# Fitting a minibinder to the loops of an Imm11 family protein

The site on this Imm11 family protein from Alloalcanivorax xenomutans poses a problem of mixed chemistry. Built largely from loops, it sets prolines and other nonpolar residues among lysines, arginines and histidines. A binder has to cover the greasy parts while providing partners for any polar groups it buries.

Target sequence: MTERQYFELDSDMSLAAKPWYIWVNEDEMTEKWVPTRELPFGGLDVSVPLIMKFDKKKPIKSLRDAYIVHPSMWMVNGRLRELLESIDPEAFVFASIDMDYSNFDEPGPQFWLCDLVRFLDCVDEERSTIKCQEGIPMKNYIRLIDVEMKPEIIGDAHAFRLTHSPLIQIVDDVLVDALKKEKIRAFSFKPIKRQN

Starting binder, 78 residues: MSKKAKKIVELINNSPEAPNLKAKLTKKGVKITVKEGERKLTYILTVEPLVWVITYYIKDDDLLLELIDAIFFGEDDE

Backbone model:
């Protein structure tokens, strides 16, 4: 077996910017929200569903499969949710979104809020080129230049966040290949190892 | 009112190296607004989440390290 490859996952900025979501009740939901890594959804109270709409009427098939809401949180459609659950069911949690398609001529897809909740301290600092903050009461990777992972810590995980840089989302080539095979329109993937 | 929090807000708002961030002092903490593509994200941040957010969005190392120093070693009014 070849060693798995790892990628930083982010929103694909090469895709058309419109339509984009409007989080209708954002102010009400976030007014008292103080993000924390100790709770799913950063501690956002998702017992109240997010209300989302799109900022312009476009064909339903022009919609992305996911939209970034927060660096670790995405609104994802049903086919993407099913794929994520099939590949790494323990990495993700999902919450309700109420979609408002009243400005469309037809019903659109359902979306869920998805949070990547696995944190791993899996960077091999001795074999990696990183810039790590020193002299403060927390460990903080300020730059990841050329990263080697500890496979014994990752195990069977396909998606995770880094303990010492928790807004960074990492996925392996197993998940990347599945996303590409299904032609998921949402993500960019940047290898964490320097390419020759 | 914390001198530390005021300095953090001033550094973020006045630095051209963080053009996608705006900060505001509130009674609940530092309010960060992040412009990311077509949308704005708004947070009220405590110490560790503040470090995470500025590390993620600020690409200039000198500004980032100055902010982190202010967060942990800046003077308080208390």

All structures here are models, and every verdict on binding is computed from them, not measured. Each design makes its changes to the best design so far and is judged against it.

## 1. I58→N

In a word, the prediction for I58→N is worse. Binder position 58 lies in the loop after helix 2, and its backbone hydrogen-bonds to target R143 with either side chain. The contacts therefore don't explain the loss, though isoleucine may help shape the loop. The change is dropped.

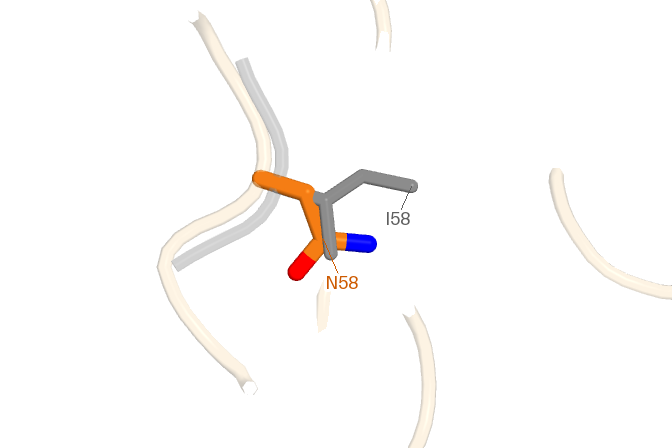
Close-up of I58→N, with the old side chain gray and the new one orange; target residues, blue in these close-ups, are too distant to be drawn here. Only one of the repeated predictions is pictured each time, with dashes for its possible hydrogen bonds; only those that persist from model to model count as bonds in the text.

## 2. K59→Q

In the K59→Q variant, predicted binding is about as strong as in the best design so far. This loop residue also holds target R143 through its backbone, and glutamine keeps that hydrogen bond. The lysine's charge seems dispensable, but removing it brings no clear gain, so K59 stays.

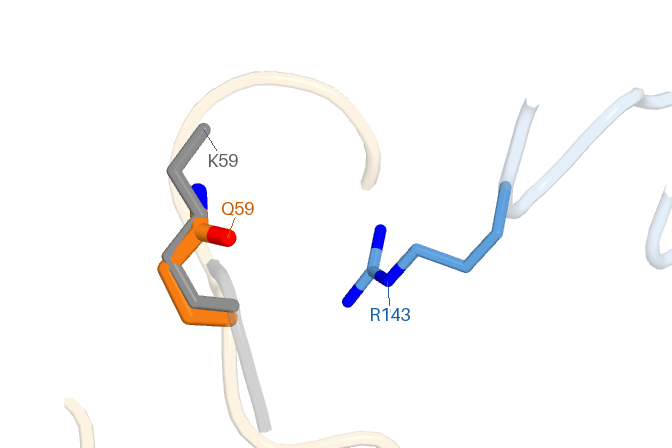
Close-up of K59→Q with target R143.

## 3. Y43→E/I68→Y

For predicted binding, Y43→E/I68→Y is a large step backward. On binder strand 3, glutamate retains the tyrosine's hydrogen bond and packing with target H70 and adds contact with P35. On helix 3, the new tyrosine hydrogen-bonds to target N140 but gives up the isoleucine's packing on I136. Binder L45, Y56 and L64 also lose contacts. Polar bonds may be poor payment for disturbed nonpolar packing, although neither change is tested alone. Both are discarded.

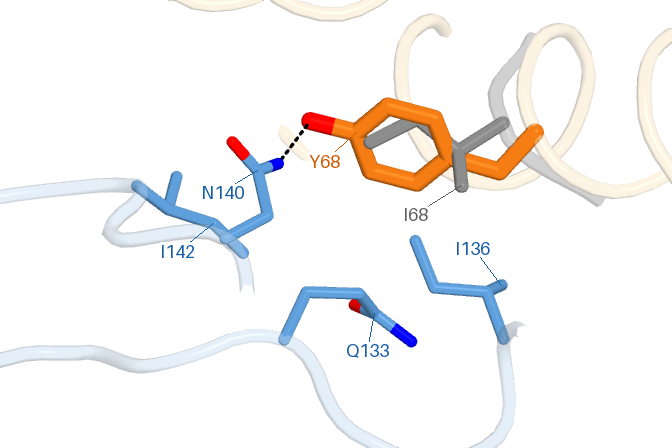
Close-up of I68→Y with target Q133, I136, N140 and I142.

## 4. D60→T/D61→Y

Variant D60→T/D61→Y has lower predicted affinity than the best design so far. Binder D60, in a loop, only grazes target R143, and threonine makes no lasting contact. D61, on helix 3, forms salt bridges with target K131 and R143. Tyrosine packs against both and against I142, but cannot complement their charge. Removing acids beside this basic patch is the likely cost, and both aspartates stay.

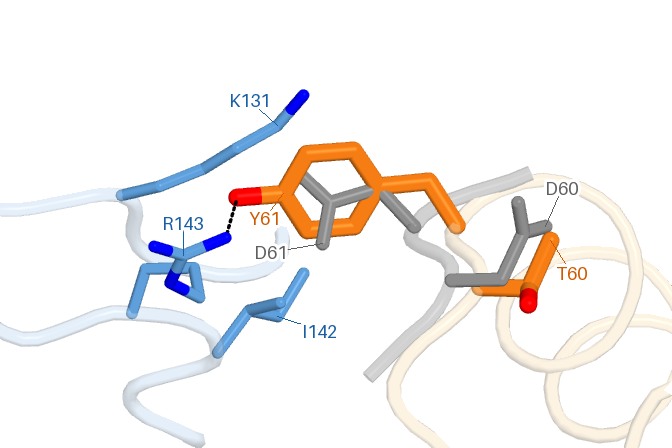
Close-up of D60→T/D61→Y with target K131, I142 and R143.

## 5. K59→I/F72→L

Once K59→I/F72→L is made, the modelled interaction weakens. The binder's backbone bond from position 59 to target R143 survives again. On helix 3, however, F72 spans target I136, P137 and M138, whereas leucine reaches only I136. A broad ring plausibly covers this nonpolar loop better, though the change at 59 may contribute too. Neither is kept.

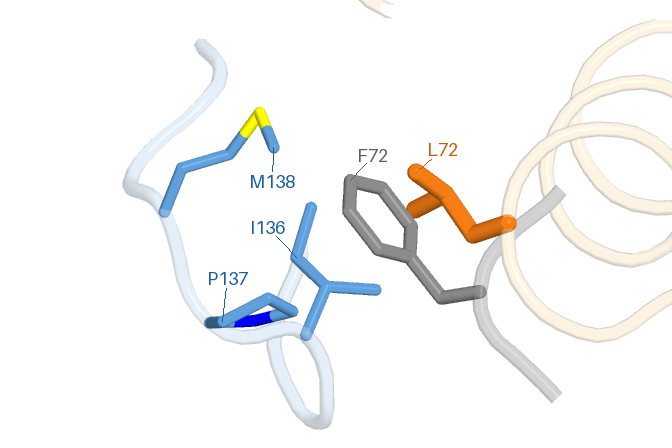
Close-up of F72→L with target I136, P137 and M138.

## 6. T46→I/F73→Q

T46→I/F73→Q moves predicted binding in no clear direction. At binder loop position 46, isoleucine rests on target V34 just as threonine does. On helix 3, glutamine abandons the phenylalanine's packing on target G135 and I136. That contact may be worth little, or the other change may offset its loss. The starting design remains the best so far.

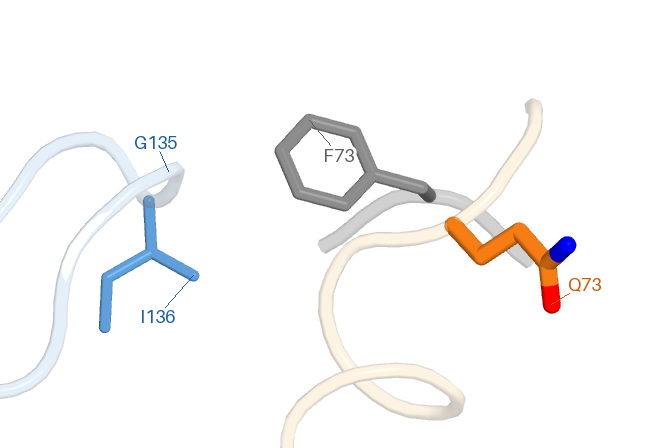
Close-up of F73→Q with target G135 and I136.

## 7. L41→G/I44→S

The one-word forecast for L41→G/I44→S is better. Binder L41, on strand 3, and I44, in the following loop, only brush the target, as do their replacements. The notable difference is at binder Y43, between them, which now packs on target P35 and P71 as well as H70, while binder Y56 lets go of P71. Smaller neighbours may allow the ring to settle against the prolines. The pair shares the credit and is carried forward in the new best design so far.

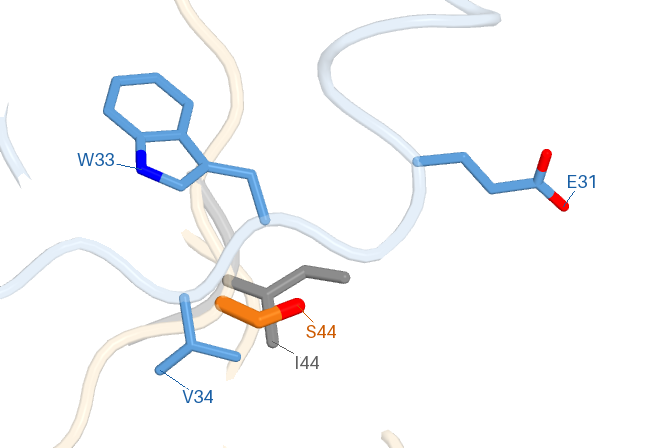
Close-up of I44→S with target E31, W33 and V34.

## 8. R39→M

With R39→M, the target is predicted to be held more tightly than by the best design so far. At this point the arginine, on binder strand 3, packs only on target I68. Methionine keeps that contact and extends to target H70 and P71. A flexible, uncharged chain probably suits this largely nonpolar surface, where arginine has no salt bridge to repay the burial of its charge. M39 is carried forward alongside G41 and S44.

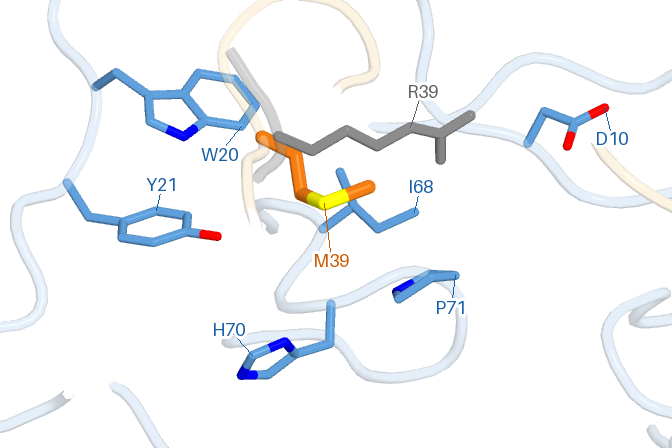
Close-up of R39→M with target residues including W20, I68, H70 and P71.

## 9. D61→E/F73→N

In terms of expected binding, D61→E/F73→N is a setback. On binder helix 3, glutamate keeps the salt bridge to target K131 but misses R143, and asparagine loses the phenylalanine's contact with I136. Binder Y43 also loses its hydrogen bond to target H70. Since an earlier design tolerates a polar residue at 73, suspicion leans toward position 61, where length may matter as well as charge. Both changes are dropped.

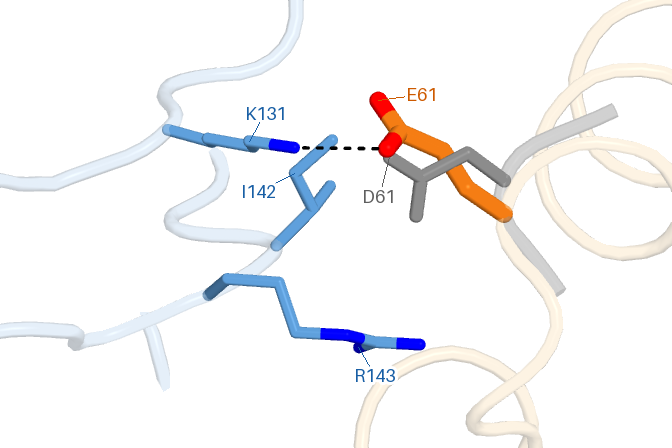
Close-up of D61→E with target K131, I142 and R143.

## 10. V51→I/L65→F

The computed affinity of V51→I/L65→F is lower than that of the best design so far. On binder helix 2, isoleucine packs on target M138 and N140 as valine does. On helix 3, phenylalanine turns a glancing contact with target Q133 and I142 into real packing. Yet binder W52 trades target M138 for L167, and binder E38 stops packing on target K18. Added bulk may displace existing contacts, and the pair is not kept.

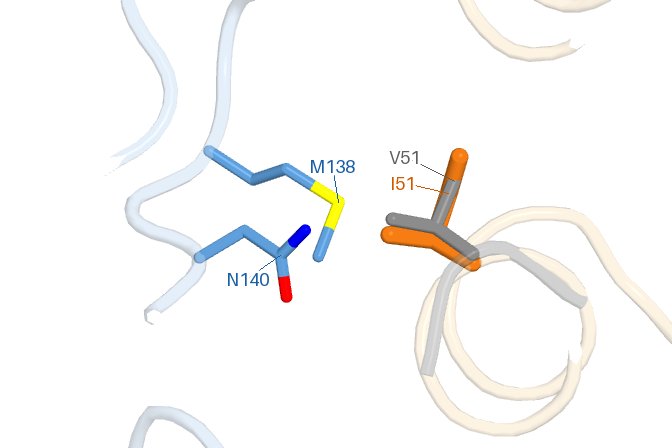
Close-up of V51→I with target M138 and N140.

## 11. V51→I/F72→I

Making V51→I/F72→I undermines the predicted interaction. Binder I51 now touches target M138 but not N140, and binder I72 covers I136 and P137 while falling short of M138. Binder W52 again leaves M138 for L167. Thinner coverage of this target methionine is a reasonable explanation, though the blame cannot be divided between the changes. V51 and F72 stay.

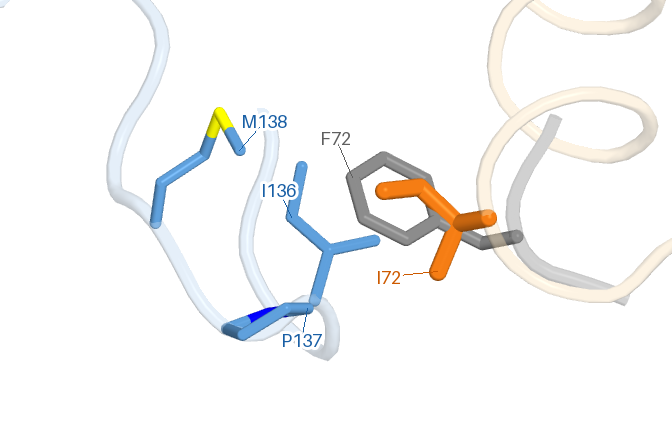
Close-up of F72→I with target I136, P137 and M138.

## 12. T55→P

With T55→P, predicted binding heads sharply downward. Threonine, on binder helix 2, hydrogen-bonds to target N140, packs on I142 and bonds to R143 through its backbone. The proline variant yields no reliable model of the complex, so its contacts cannot be read. Proline lacks the hydroxyl and also tends to distort helices, and either could matter. T55 stays.

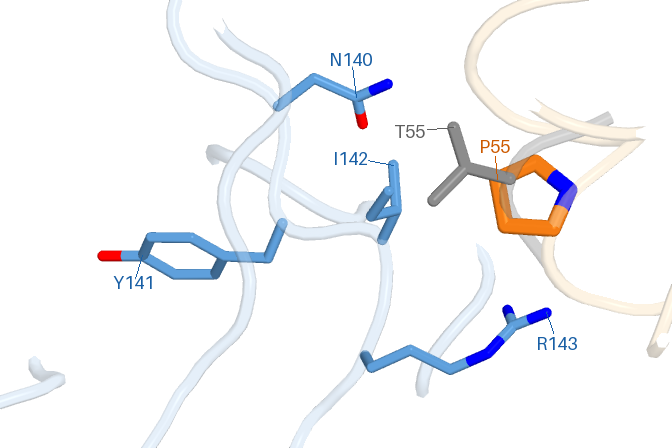
Close-up of T55→P with target N140, Y141, I142 and R143.

## 13. Y57→F/L65→T

Summed up briefly, the prediction for Y57→F/L65→T is much worse. On binder helix 2, phenylalanine packs on target P71 just as tyrosine does. On helix 3, threonine loses only the leucine's faint touch on target Q133 and I142. These small differences hardly explain the drop. Effects may spread through the binder's fold, since its Y43 loses both the packing on target W33 and the hydrogen bond to H70. Neither change is kept.

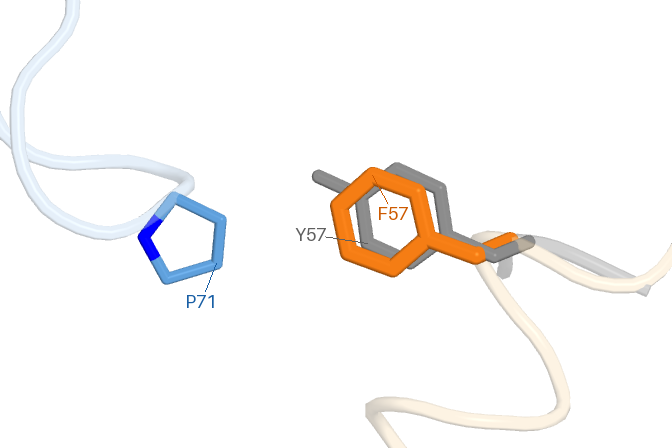
Close-up of Y57→F with target P71.

## 14. E38→D/Y43→K

In the E38→D/Y43→K variant, modelled binding is far weaker than in the best design so far. Binder E38, in a loop, packs on target A17, K18 and W20 and forms a salt bridge with K18; the shorter aspartate merely skims A17. Binder Y43 lies against target W33, P35, H70 and P71, whereas lysine only grazes E26. Both substitutions appear to give up an anchor, one needing reach and the other a ring. Both are discarded.

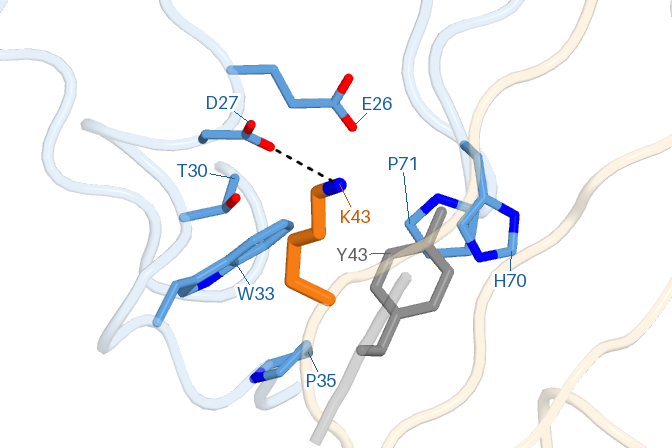
Close-up of Y43→K with target residues including E26, W33, P35, H70 and P71.

## 15. I58→A/F72→D

For predicted binding, I58→A/F72→D is a major loss, and the complex cannot be modelled with confidence. Alanine shrinks the binder loop residue whose backbone holds target R143. Aspartate puts a charge where binder F72 covers target I136, P137 and M138, a nonpolar stretch that should suit it poorly. Position 58 has also proved sensitive, so either change could contribute. Both are dropped.

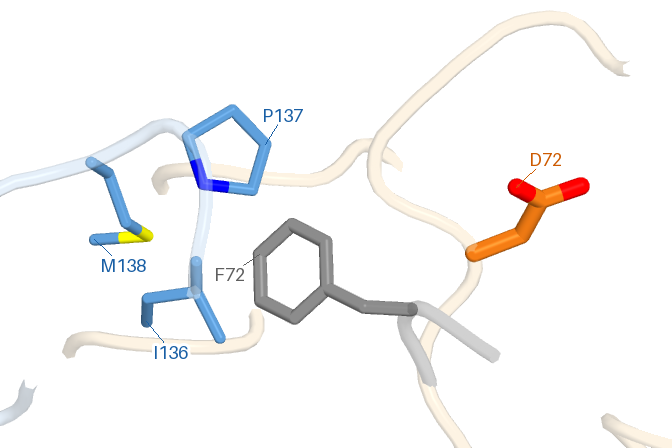
Close-up of F72→D, laid onto the earlier design's pose, with target I136, P137 and M138.

## 16. W52→V/F72→Y

Variant W52→V/F72→Y has much lower computed affinity than the best design so far. On binder helix 2, tryptophan reaches target R37, M138 and P166, while the small valine touches P166 and L167. Tyrosine at binder position 72 keeps target I136 and P137 but misses M138. Losing both aromatic contacts with that methionine may be costly, as may the loss of binder Y43's hydrogen bond to target H70. W52 and F72 stay.

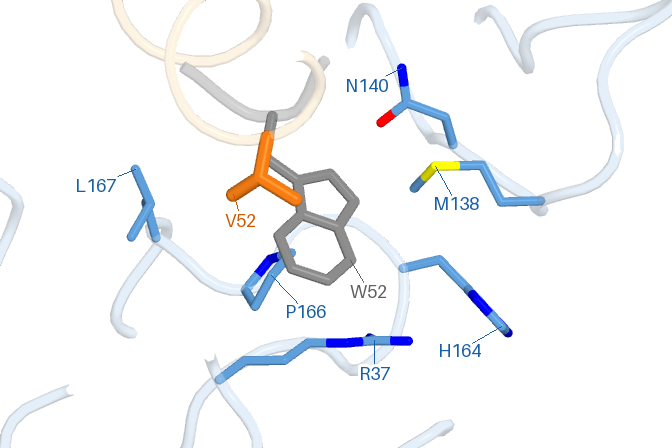
Close-up of W52→V with target residues including R37, M138, P166 and L167.

## 17. T55→I

Once T55→I is made, the predicted interaction is badly undermined, and again no trustworthy bound arrangement emerges. Isoleucine is branched like threonine and fits helices far better than proline, but it is bulkier and cannot hydrogen-bond to target N140. Both replacements at binder position 55 lack the hydroxyl, which suggests that this spot needs a small polar side chain. T55 stays.

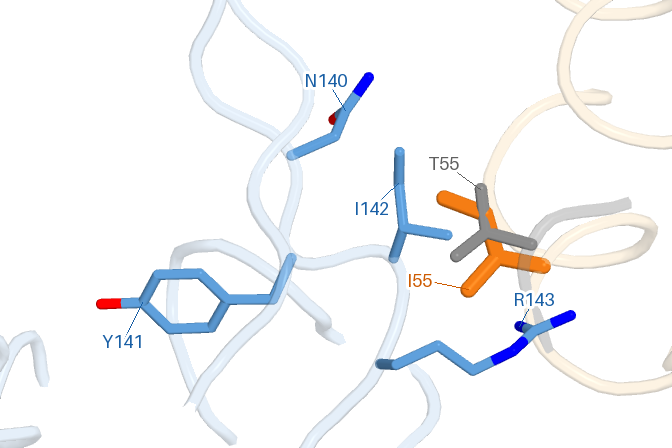
Close-up of T55→I with target N140, Y141, I142 and R143.

## 18. G37→S

G37→S sends predicted binding steeply downward. In this binder loop, glycine and serine alike make only marginal contact with target M13. Further along, binder Y43 loses its packing and hydrogen bond with target H70, which bonds to binder Y57 instead. Glycine permits backbone angles that other residues resist, so serine may reshape the turn and shift strand 3. The change is dropped.

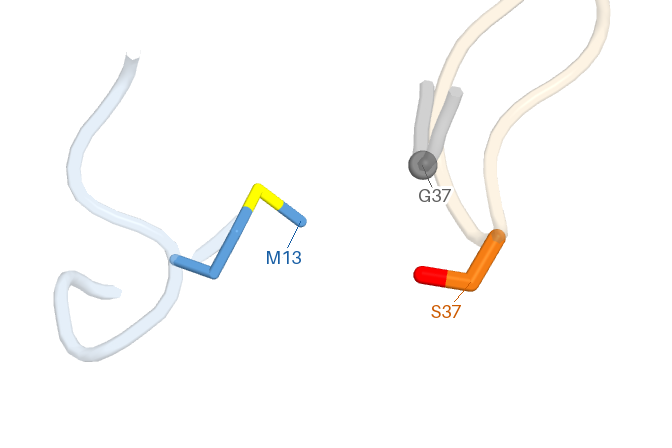
Close-up of G37→S with target M13.

## What this target wants from a binder

The best design overall is design 8, carrying R39→M/L41→G/I44→S. It is predicted to bind far better than the starting design, and its interface is modelled with confidence.

Final sequence: MSKKAKKIVELINNSPEAPNLKAKLTKKGVKITVKEGEMKGTYSLTVEPLVWVITYYIKDDDLLLELIDAIFFGEDDE

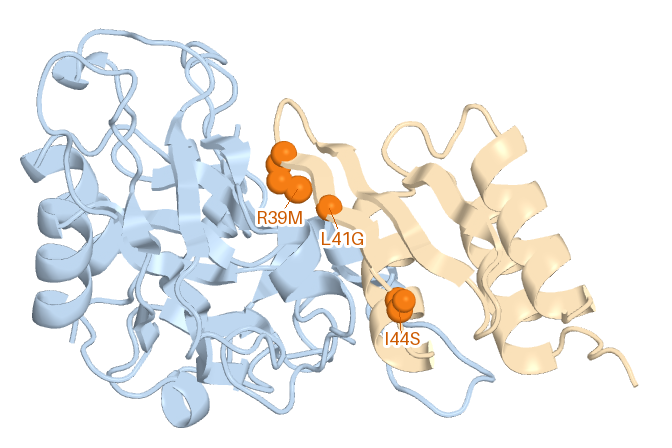
The whole final complex, with the target pale blue, the binder pale orange and the side chains that differ from the start as orange spheres.

Around target H70 and P71, the predictions favor a flexible nonpolar side chain at binder position 39 and tyrosine at 43, with small residues at 41 and 44 and glycine at 37. On the target loop from I136 to M138, they favor nonpolar cover from binder V51, W52, I68 and especially the well-spread ring of F72, although the evidence for these comes from paired changes.

The favored polar contacts are precise: threonine at binder position 55 for target N140, aspartate at 61 for target K131 and R143, and glutamate at 38 for target K18. The binder backbone at 58 and 59 also holds R143, with isoleucine preferred over asparagine at 58. Binder positions 46, 59 and 73 appear more forgiving.

The predictions argue against removing the hydroxyl at 55, shrinking the aromatic anchors or replacing them with charges, and assuming that one acid can stand in for another. They also discourage adding bulk merely to gain contacts, since a residue that hardly meets the target may still determine how its neighbours fit.